# Editing a Helical Minibinder against a DoxX Family Protein

The target was a DoxX family protein from Chloroflexota, and the site considered here posed a problem of greasy, aromatic chemistry. Its helices presented F19, F23, F27, L42, Y46, Y75, F83, L87 and L90, while charge was sparse: R32 and K33 in a loop, with D56 and R71 on helices. A binder had to cover a broad apolar surface, place its few polar groups sensibly, and keep its own helices intact. Both the structures and the outcomes described below were computed; none was measured in the laboratory.

Target sequence: MATPARLIPLRVLVGGTLFVHGFARLFGGPDRKVPESALKYLGQEYQEWIEGGGIDRFTERLAEIGVPNPRAFAYALAGTECFGGALFALGVQTRLTGLAVAAELGASIYRTYWGHGMVGGGGWELPMLLMIGALTVVLGEEDARKDEPA

The starting design was a 76-residue minibinder that met the target mainly through its helices 1 and 3. On helix 1, I11, K14, L15, F19, V22 and F25 faced the target; on helix 3, L55, A62, F65, A66, I67, V69, V70, L73 and E74 did so. Each step below was tried on the incumbent, the best design up to that point.

Starting binder sequence: DEEEEEEDELILLKLKSAFTLVAAFTGDEEVAEEIAEYAEDLIEELVENGEVPDLETILRAAGEFAIFVVELLERR

Predicted starting complex, target first:
């Protein structure tokens, strides 16, 4: 199952963005450092995301909004974002990884971002673009399959 | 069958690559080496057990990997 060539840049960008965010959420912490070589490409502010991230803080946030079993869900969600994003970018099972990350992004928009408005920190513009981008890749692969000879 | 087997091998290689990328993002070379070694061992176990890299298997492997890395980082 192959992504049409015109969609590969979108696939890589969406998946890579999710990996970068998921990494900070899953593996961050106050004493953790990212190599300077990575910060050169990601931006120096990424180190602040790492320091403010981590599975413990994500667990606390999920508990605050009433998610049951928040540590298990924190691992599931941050893990899906991190590894679902990486695998989506690499083209591994893009239909399934794309749908999984899109569902997570949709739930996040509904529960967390929608009420903050479109723009700014906490706004829904970035997660919406990522969600639609993932779905566009999935649908584009499906359309390409329909046009192939049996 | 050879095509399916080749595709499975590529998926496992990409999964290992995704795990190893986590190691590249750590700033501690000794920790990064432990992470990369665990990633290798985890993928080898999947192959030895004959597991097909379907979504369920990938998610389980990713979960085991994530827990290992978090616990390793907590010990520092």
């Amino acid at each position: 199952m192959a992504t049409p060539a015109r969609l590969i840049p979108l696939r890589v960008l969406v998946g890579g963005t999710l990996f970068v965010h998921g990494f900070a959420r899953l593996f961050g912490g106050p004493d953790r450092k990212v190599p300077e070589s990575a910060l050169k490409y990601l931006g120096q502010e990424y180190q602040e995301w790492i320091e403010g991230g981590g599975i413990d803080r994500f667990t606390e946030r999920l508990a605050e909004i009433g998610v049951p079993n928040p540590r298990a869900f924190a691992y599931a969600l941050a893990g899906t974002e991190c590894f679902g994003g990486a695998l989506f970018a690499l083209g591994v099972q893009t239909r399934l990884t794309g749908l999984a990350v899109a569902a997570e992004l949709g739930a996040s928009i509904y529960r967390t971002y929608w009420g903050h408005g479109m723009v700014g920190g906490g706004g829904w513009e970035l997660p919406m673009l990522l969600m639609i981008g993932a779905l566009t890749v999935v649908l584009g692969e499906e359309d390409a399959r329909k046009d192939e000879p049996a | 069958d050879e095509e399916e087997e080749e595709e499975d091998e590529l998926i496992l290689l990409k999964l290992k690559s995704a795990f190893t990328l986590v190691a590249a993002f750590t700033g501690d070379e000794e920790v990064a080496e432990e992470i990369a070694e665990y990633a290798e061992d985890l993928i080898e176990e999947l192959v030895e057990n004959g597991e097909v890299p379907d979504l369920e298997t990938i998610l389980r492997a990713a979960g085991e990997f994530a827990i290992f890395v978090v616990e390793l980082l907590e010990r520092r």

## Step 1: L15->M and A18->N

The edits L15->M and A18->N, both on helix 1, were made together, and predicted affinity fell. The incumbent was retained. Binder L15 had packed against target L87, while the small A18 only grazed F83, A86, L87 and L90. The variant's pose could not be modelled with confidence, so its new contacts cannot be read. Asparagine's polar side chain probably suited this apolar patch poorly, but the two edits were not separated.

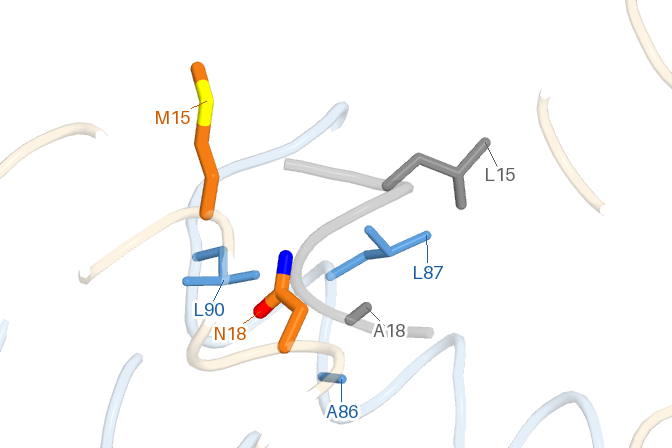
Close-up of A18->N and L15->M, with the variant laid onto the earlier design's pose: old side chains gray, new ones orange, and target residues A86, L87 and L90 blue. Here and below, any dashes link polar atoms that lie close in one sampled model; the text goes by what most predictions agree on, which may be fewer bonds.

## Step 2: V22->T and L55->P

V22->T, in the middle of the helix 1 face, was combined with L55->P, at the start of helix 3. The pair ranked far better by prediction and became the incumbent. Binder V22 had packed on target F23, F27 and F83; T22 kept F23 and F27. L55 had rested on L96, and P55 touched both L96 and Q93. Elsewhere, binder E74 formed a salt bridge with target R71. Proline is often well tolerated at the beginning of a helix, which may have helped, but the gain belongs to the pair and cannot be divided between them.

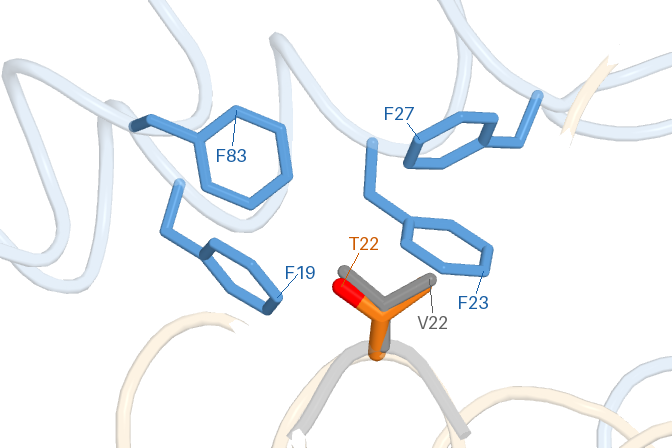
Close-up of V22->T with target residues F19, F23, F27 and F83.

## Step 3: K14->R and F25->P

With K14->R and F25->P introduced together on helix 1, predicted affinity fell steeply, and the incumbent stood. The side chain of binder K14 had hydrogen-bonded to the backbone of target L90 and packed on L90 and V92. F25, near the end of the helix, had packed among F19, V20, F23, L42 and Y46. No trustworthy pose was obtained for the variant. The loss of a large aromatic side chain at position 25 is a plausible cause, though the contribution of K14->R remains unknown.

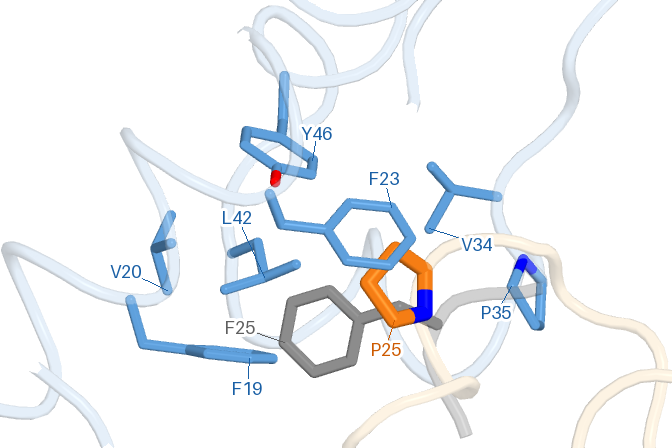
Close-up of F25->P, with the variant laid onto the earlier design's pose, and target residues F19, V20, F23, V34, P35, L42 and Y46.

## Step 4: F25->M

Only F25->M was made here, and the design ranked better by prediction, replacing the incumbent. F25 had occupied an aromatic-rich pocket of target residues F19, V20, F23, L42 and Y46. M25 still packed on F19, F23, L42 and Y46, giving up only V20. Methionine is apolar and flexible, so it may have fitted among these rings more easily than a rigid phenyl group.

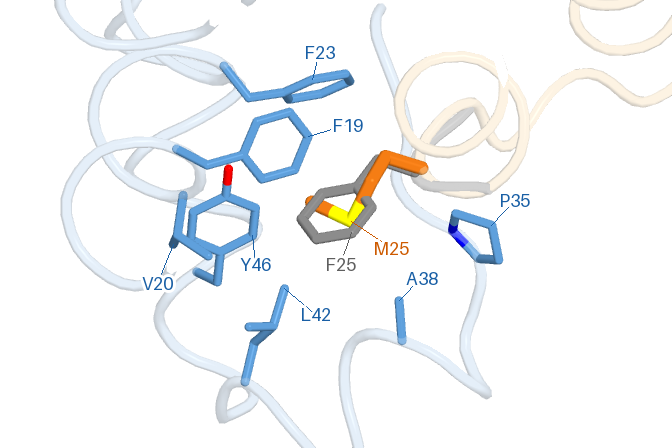
Close-up of F25->M with target residues F19, V20, F23, P35, A38, L42 and Y46.

## Step 5: V70->P

The single edit V70->P, well inside helix 3, ranked far worse by prediction, and the incumbent was kept. Binder V70 had packed on target F27, I55 and Y75. The new interface was not modelled confidently, so it is unclear which contacts survived. Proline lacks the backbone hydrogen that an interior helical position normally uses, and a disturbed helix 3 is the likeliest explanation.

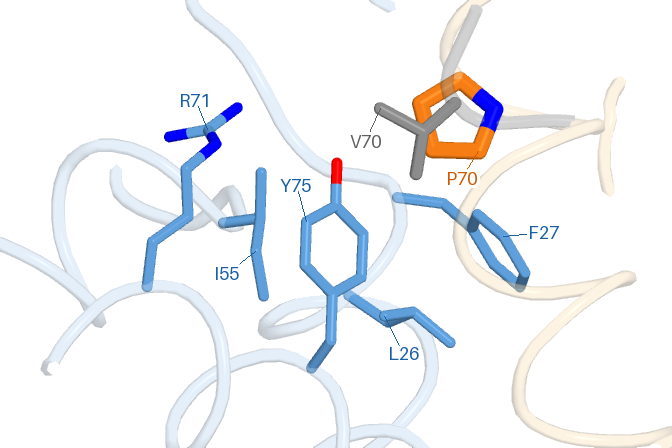
Close-up of V70->P with target residues L26, F27, I55, R71 and Y75.

## Step 6: L72->A

L72->A, also on helix 3, left predicted affinity essentially unchanged, so the incumbent was not replaced. Neither the leucine nor the alanine made a lasting contact with the target. The position apparently lay outside the interface, where trimming a side chain had little to disrupt.

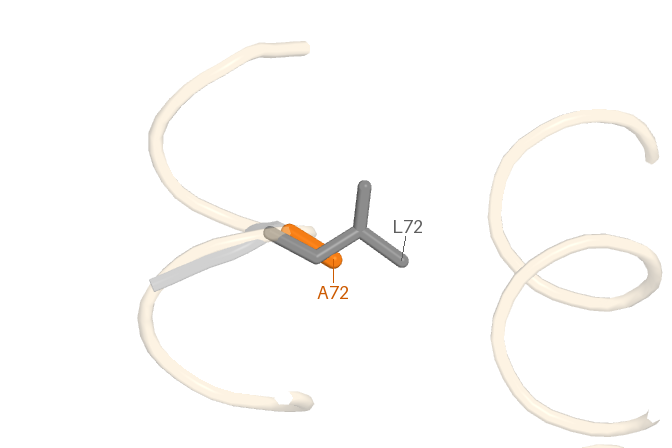
Close-up of L72->A, where no target residue is close enough to be drawn.

## Step 7: L15->G

Position 15 was revisited with L15->G alone, and predicted affinity dropped sharply. The incumbent remained. L15 had packed on target L87 from helix 1. Glycine has no side chain to fill that space and also makes a helix more flexible; either effect could account for the drop. The variant's pose was too uncertain to tell them apart.

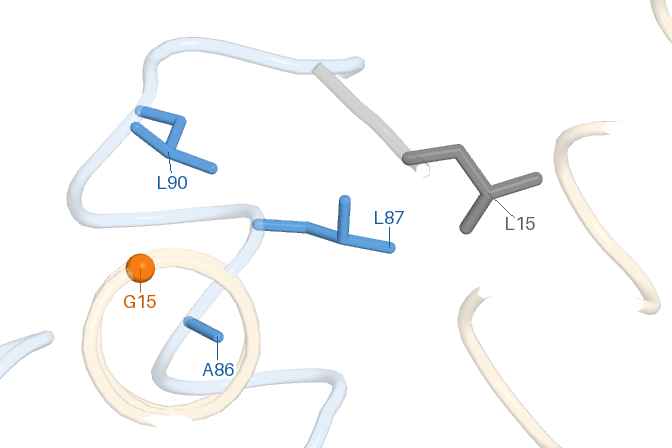
Close-up of L15->G, with the variant laid onto the earlier design's pose, and target residues A86, L87 and L90.

## Step 8: F65->N

On helix 3, F65->N made the design rank far worse by prediction, and it was set aside. Binder F65 had packed on target F83, one aromatic residue against another. Asparagine is smaller and polar, so it probably could not replace that apolar contact. The interface predicted for N65 was not reliable enough to show what took its place.

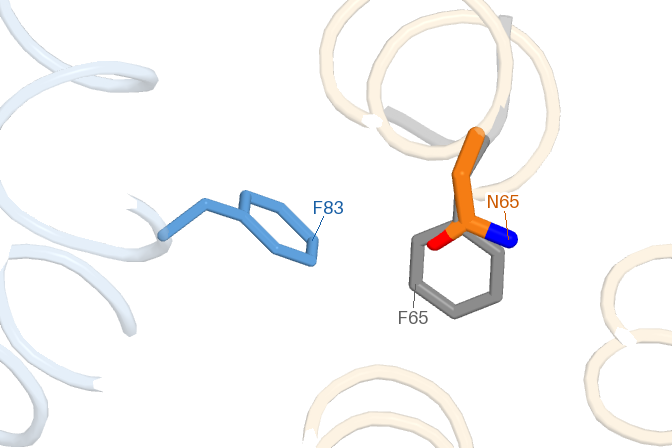
Close-up of F65->N with target residue F83.

## Step 9: A18->L and V70->E

A18->L on helix 1 was paired with V70->E on helix 3. Predicted affinity fell, and the incumbent was retained. Both new side chains found partners: L18 packed on target F19, F83, A86 and L87, where A18 had made only slight contact, and E70 formed a salt bridge with R32. However, V70's packing on F27, I55 and Y75 was gone, as were the contacts of L15 with L87, M25 with L42 and I67 with Y75. The new salt bridge may not have repaid this lost apolar packing, but the pair leaves the blame unassigned.

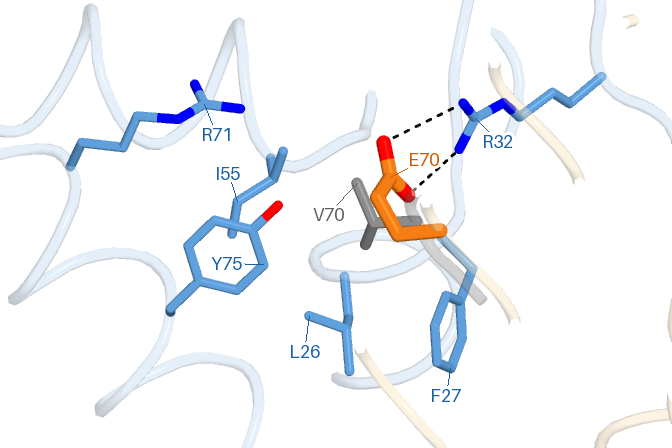
Close-up of V70->E with target residues L26, F27, R32, I55, R71 and Y75.

## Step 10: F19->N

The helix 1 edit F19->N ranked far worse by prediction, leaving the incumbent in place. Binder F19, not to be confused with the target's own F19, had packed on target F83. As a shorter, polar residue, asparagine was probably a poor substitute at this aromatic contact. Its pose could not be assigned with confidence.

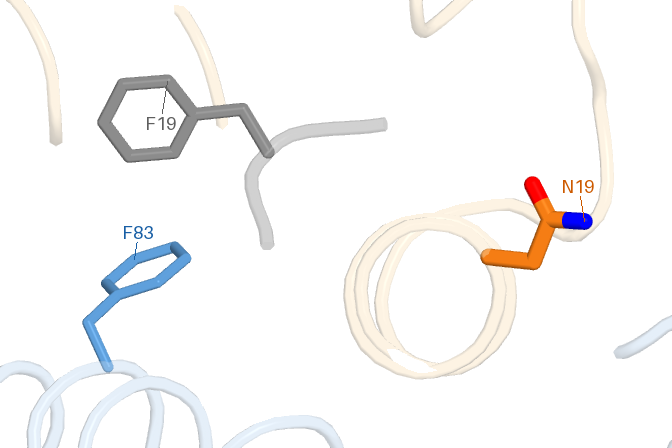
Close-up of binder F19->N, with the variant laid onto the earlier design's pose, and target residue F83.

## Step 11: A24->D and E74->G

A24->D, near the end of helix 1, and E74->G on helix 3 together produced no real change in predicted affinity, and the incumbent was kept. Residue 24 brushed target P35 both before and after. E74 had formed a salt bridge with R71 while sitting close to D56, which carries the same charge; G74 only skimmed R32. Attraction to R71 and repulsion from D56 may have roughly cancelled, making E74 dispensable, although an opposing effect from D24 cannot be excluded.

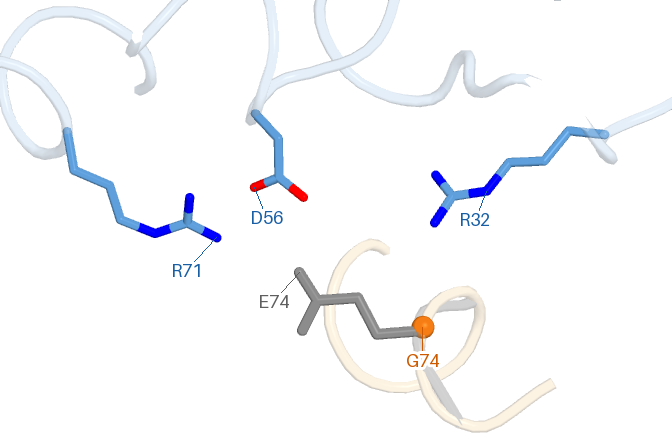
Close-up of E74->G with target residues R32, D56 and R71.

## Step 12: A66->R

A66->R, on the target-facing side of helix 3, brought a severe fall in predicted affinity. The incumbent stood. The small A66 had lain lightly against target L26, F27, Y75 and F83. Arginine is long and charged, and was probably both too bulky and too polar for these apolar surroundings. No dependable pose was available to show where it went.

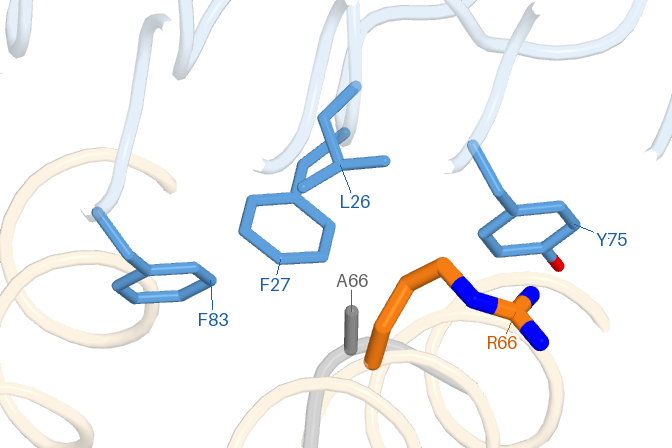
Close-up of A66->R, with the variant laid onto the earlier design's pose, and target residues L26, F27, Y75 and F83.

## Step 13: A18->I

A18->I was made alone on helix 1; the design ranked better by prediction and became the incumbent. A18 had barely reached target F83, A86, L87 and L90, whereas I18 packed on all four. Binder I11 also gained packing on V92, while L15 lost its firm contact with L87 and M25 its contact with L42. The added apolar bulk at position 18 probably outweighed those losses.

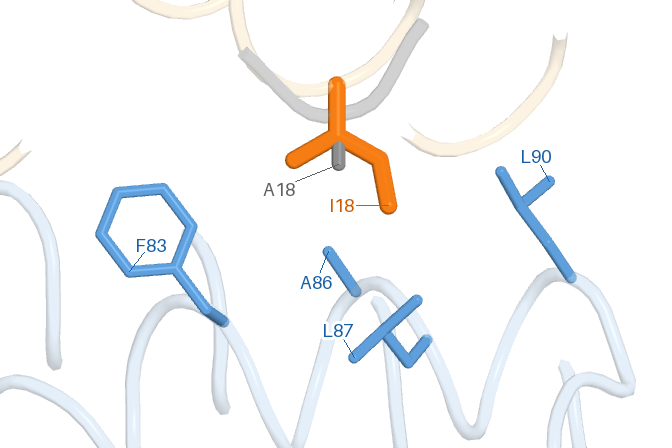
Close-up of A18->I with target residues F83, A86, L87 and L90.

## Step 14: L15->F and I58->V

L15->F on helix 1 and I58->V on helix 3 were tested together, and predicted affinity fell heavily. The incumbent was retained. The contacts do not explain this result. L15 now only grazed target L87, yet F15 packed on it; I58 had lightly touched L87 and V92, and V58 lightly touched L87 and Q93. The backbone of binder P53 even gained a hydrogen bond to Q93. Phenylalanine's extra size may have carried a cost that the contacts do not reveal.

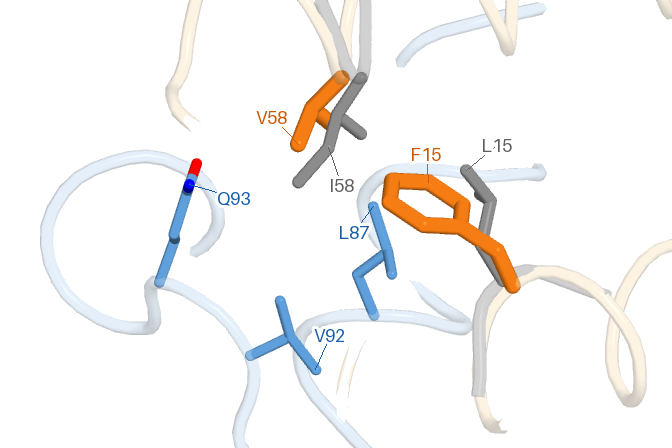
Close-up of I58->V and L15->F with target residues L87, V92 and Q93.

## Step 15: V70->P

V70->P was repeated, now with I18 present, and again ranked far worse by prediction. The incumbent did not change. V70 had still been packing on target F27, I55 and Y75, and the proline variant once more lacked a confident pose. The improved packing at position 18 did not rescue it, which is consistent with a fault in helix 3 itself.

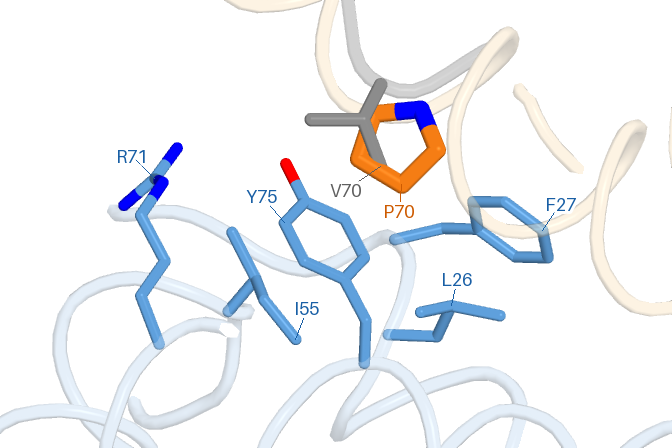
Close-up of V70->P in the later incumbent, with target residues L26, F27, I55, R71 and Y75.

## Step 16: T57->A and V70->P

T57->A accompanied V70->P, both on helix 3, and predicted affinity again fell far below that of the incumbent, which was kept. Residue 57 made no steady target contact in either form. P70 packed on target L26, F27 and Y75, but I55 was lost. I58 gained packing on L87, L59 on L96, and the P53 backbone a hydrogen bond to Q93. Against these, I11 lost V92, M25 lost Y46, and G27 lost its backbone pairing with K33. Since V70->P alone had already been very damaging, proline's poor fit inside a helix probably dominated here too.

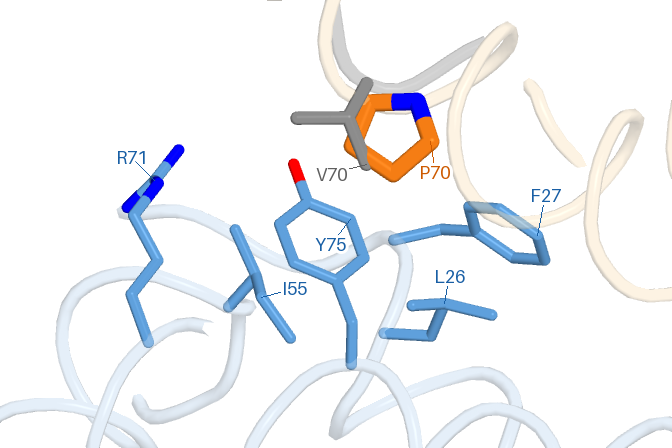
Close-up of V70->P, made alongside T57->A, with target residues L26, F27, I55, R71 and Y75.

## Step 17: L10->E

L10->E, early in helix 1, left predicted affinity about where it was, and the incumbent was not replaced. Neither side chain made a steady contact with the target. A change from apolar to charged was evidently tolerated at this position, probably because it lay away from the interface.

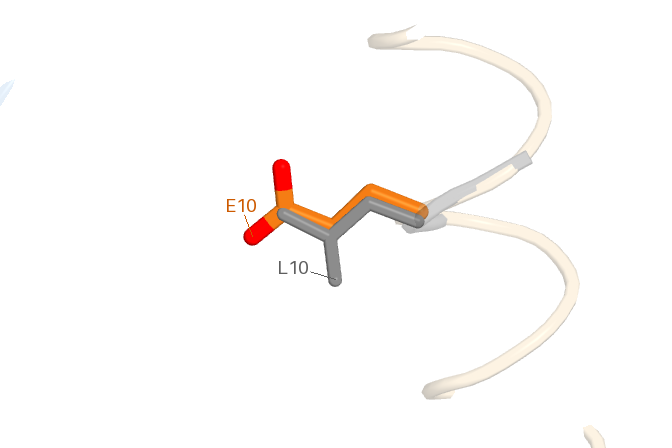
Close-up of L10->E, where no target residue is close enough to be drawn.

## The final design

The best design was therefore the one reached at step 13. It carried A18->I, V22->T, F25->M and L55->P, and ranked far better than the starting design by prediction, with a confidently modelled interface.

Final binder sequence: DEEEEEEDELILLKLKSIFTLTAAMTGDEEVAEEIAEYAEDLIEELVENGEVPDPETILRAAGEFAIFVVELLERR

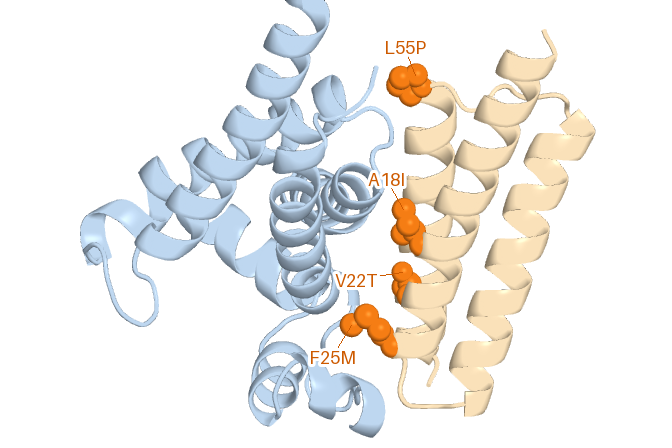
The whole final complex, with the target pale blue, the binder pale orange, and the side chains that differ from the start shown as orange spheres.

## What this target wants from a binder

The predictions favored two intact helices presenting apolar side chains. On helix 1, isoleucine at position 18 was preferred to alanine, filling the patch formed by F83, A86, L87 and L90. Methionine at 25 was preferred to phenylalanine beside F19, F23 and Y46. Leucine at 15 outranked every variant tried, though only glycine was tested there alone. Phenylalanines at 19 and 65 both met target F83, and asparagine was strongly disfavored at each.

On helix 3, position 66 favored a small alanine over arginine, and position 70 favored valine. Proline at 70 failed every time, including twice on its own; glutamate there was tried only alongside A18->L, so its own effect is unsettled. Proline at 55, where the helix begins, belonged to a strongly favored pair with T22, but neither edit's share is known.

Polar contacts call for more caution. K14 bonded to the backbone of L90, yet its replacement by arginine was never isolated. The salt bridge from E74 to R71 seemed dispensable, with the doubt that A24 changed at the same time. Positions 10 and 72 tolerated the single changes tried and may offer room for adjusting other properties. Overall, the predictions advise against polar replacements at the phenylalanines facing F83, a long charged side chain at 66, and proline in the interior of helix 3.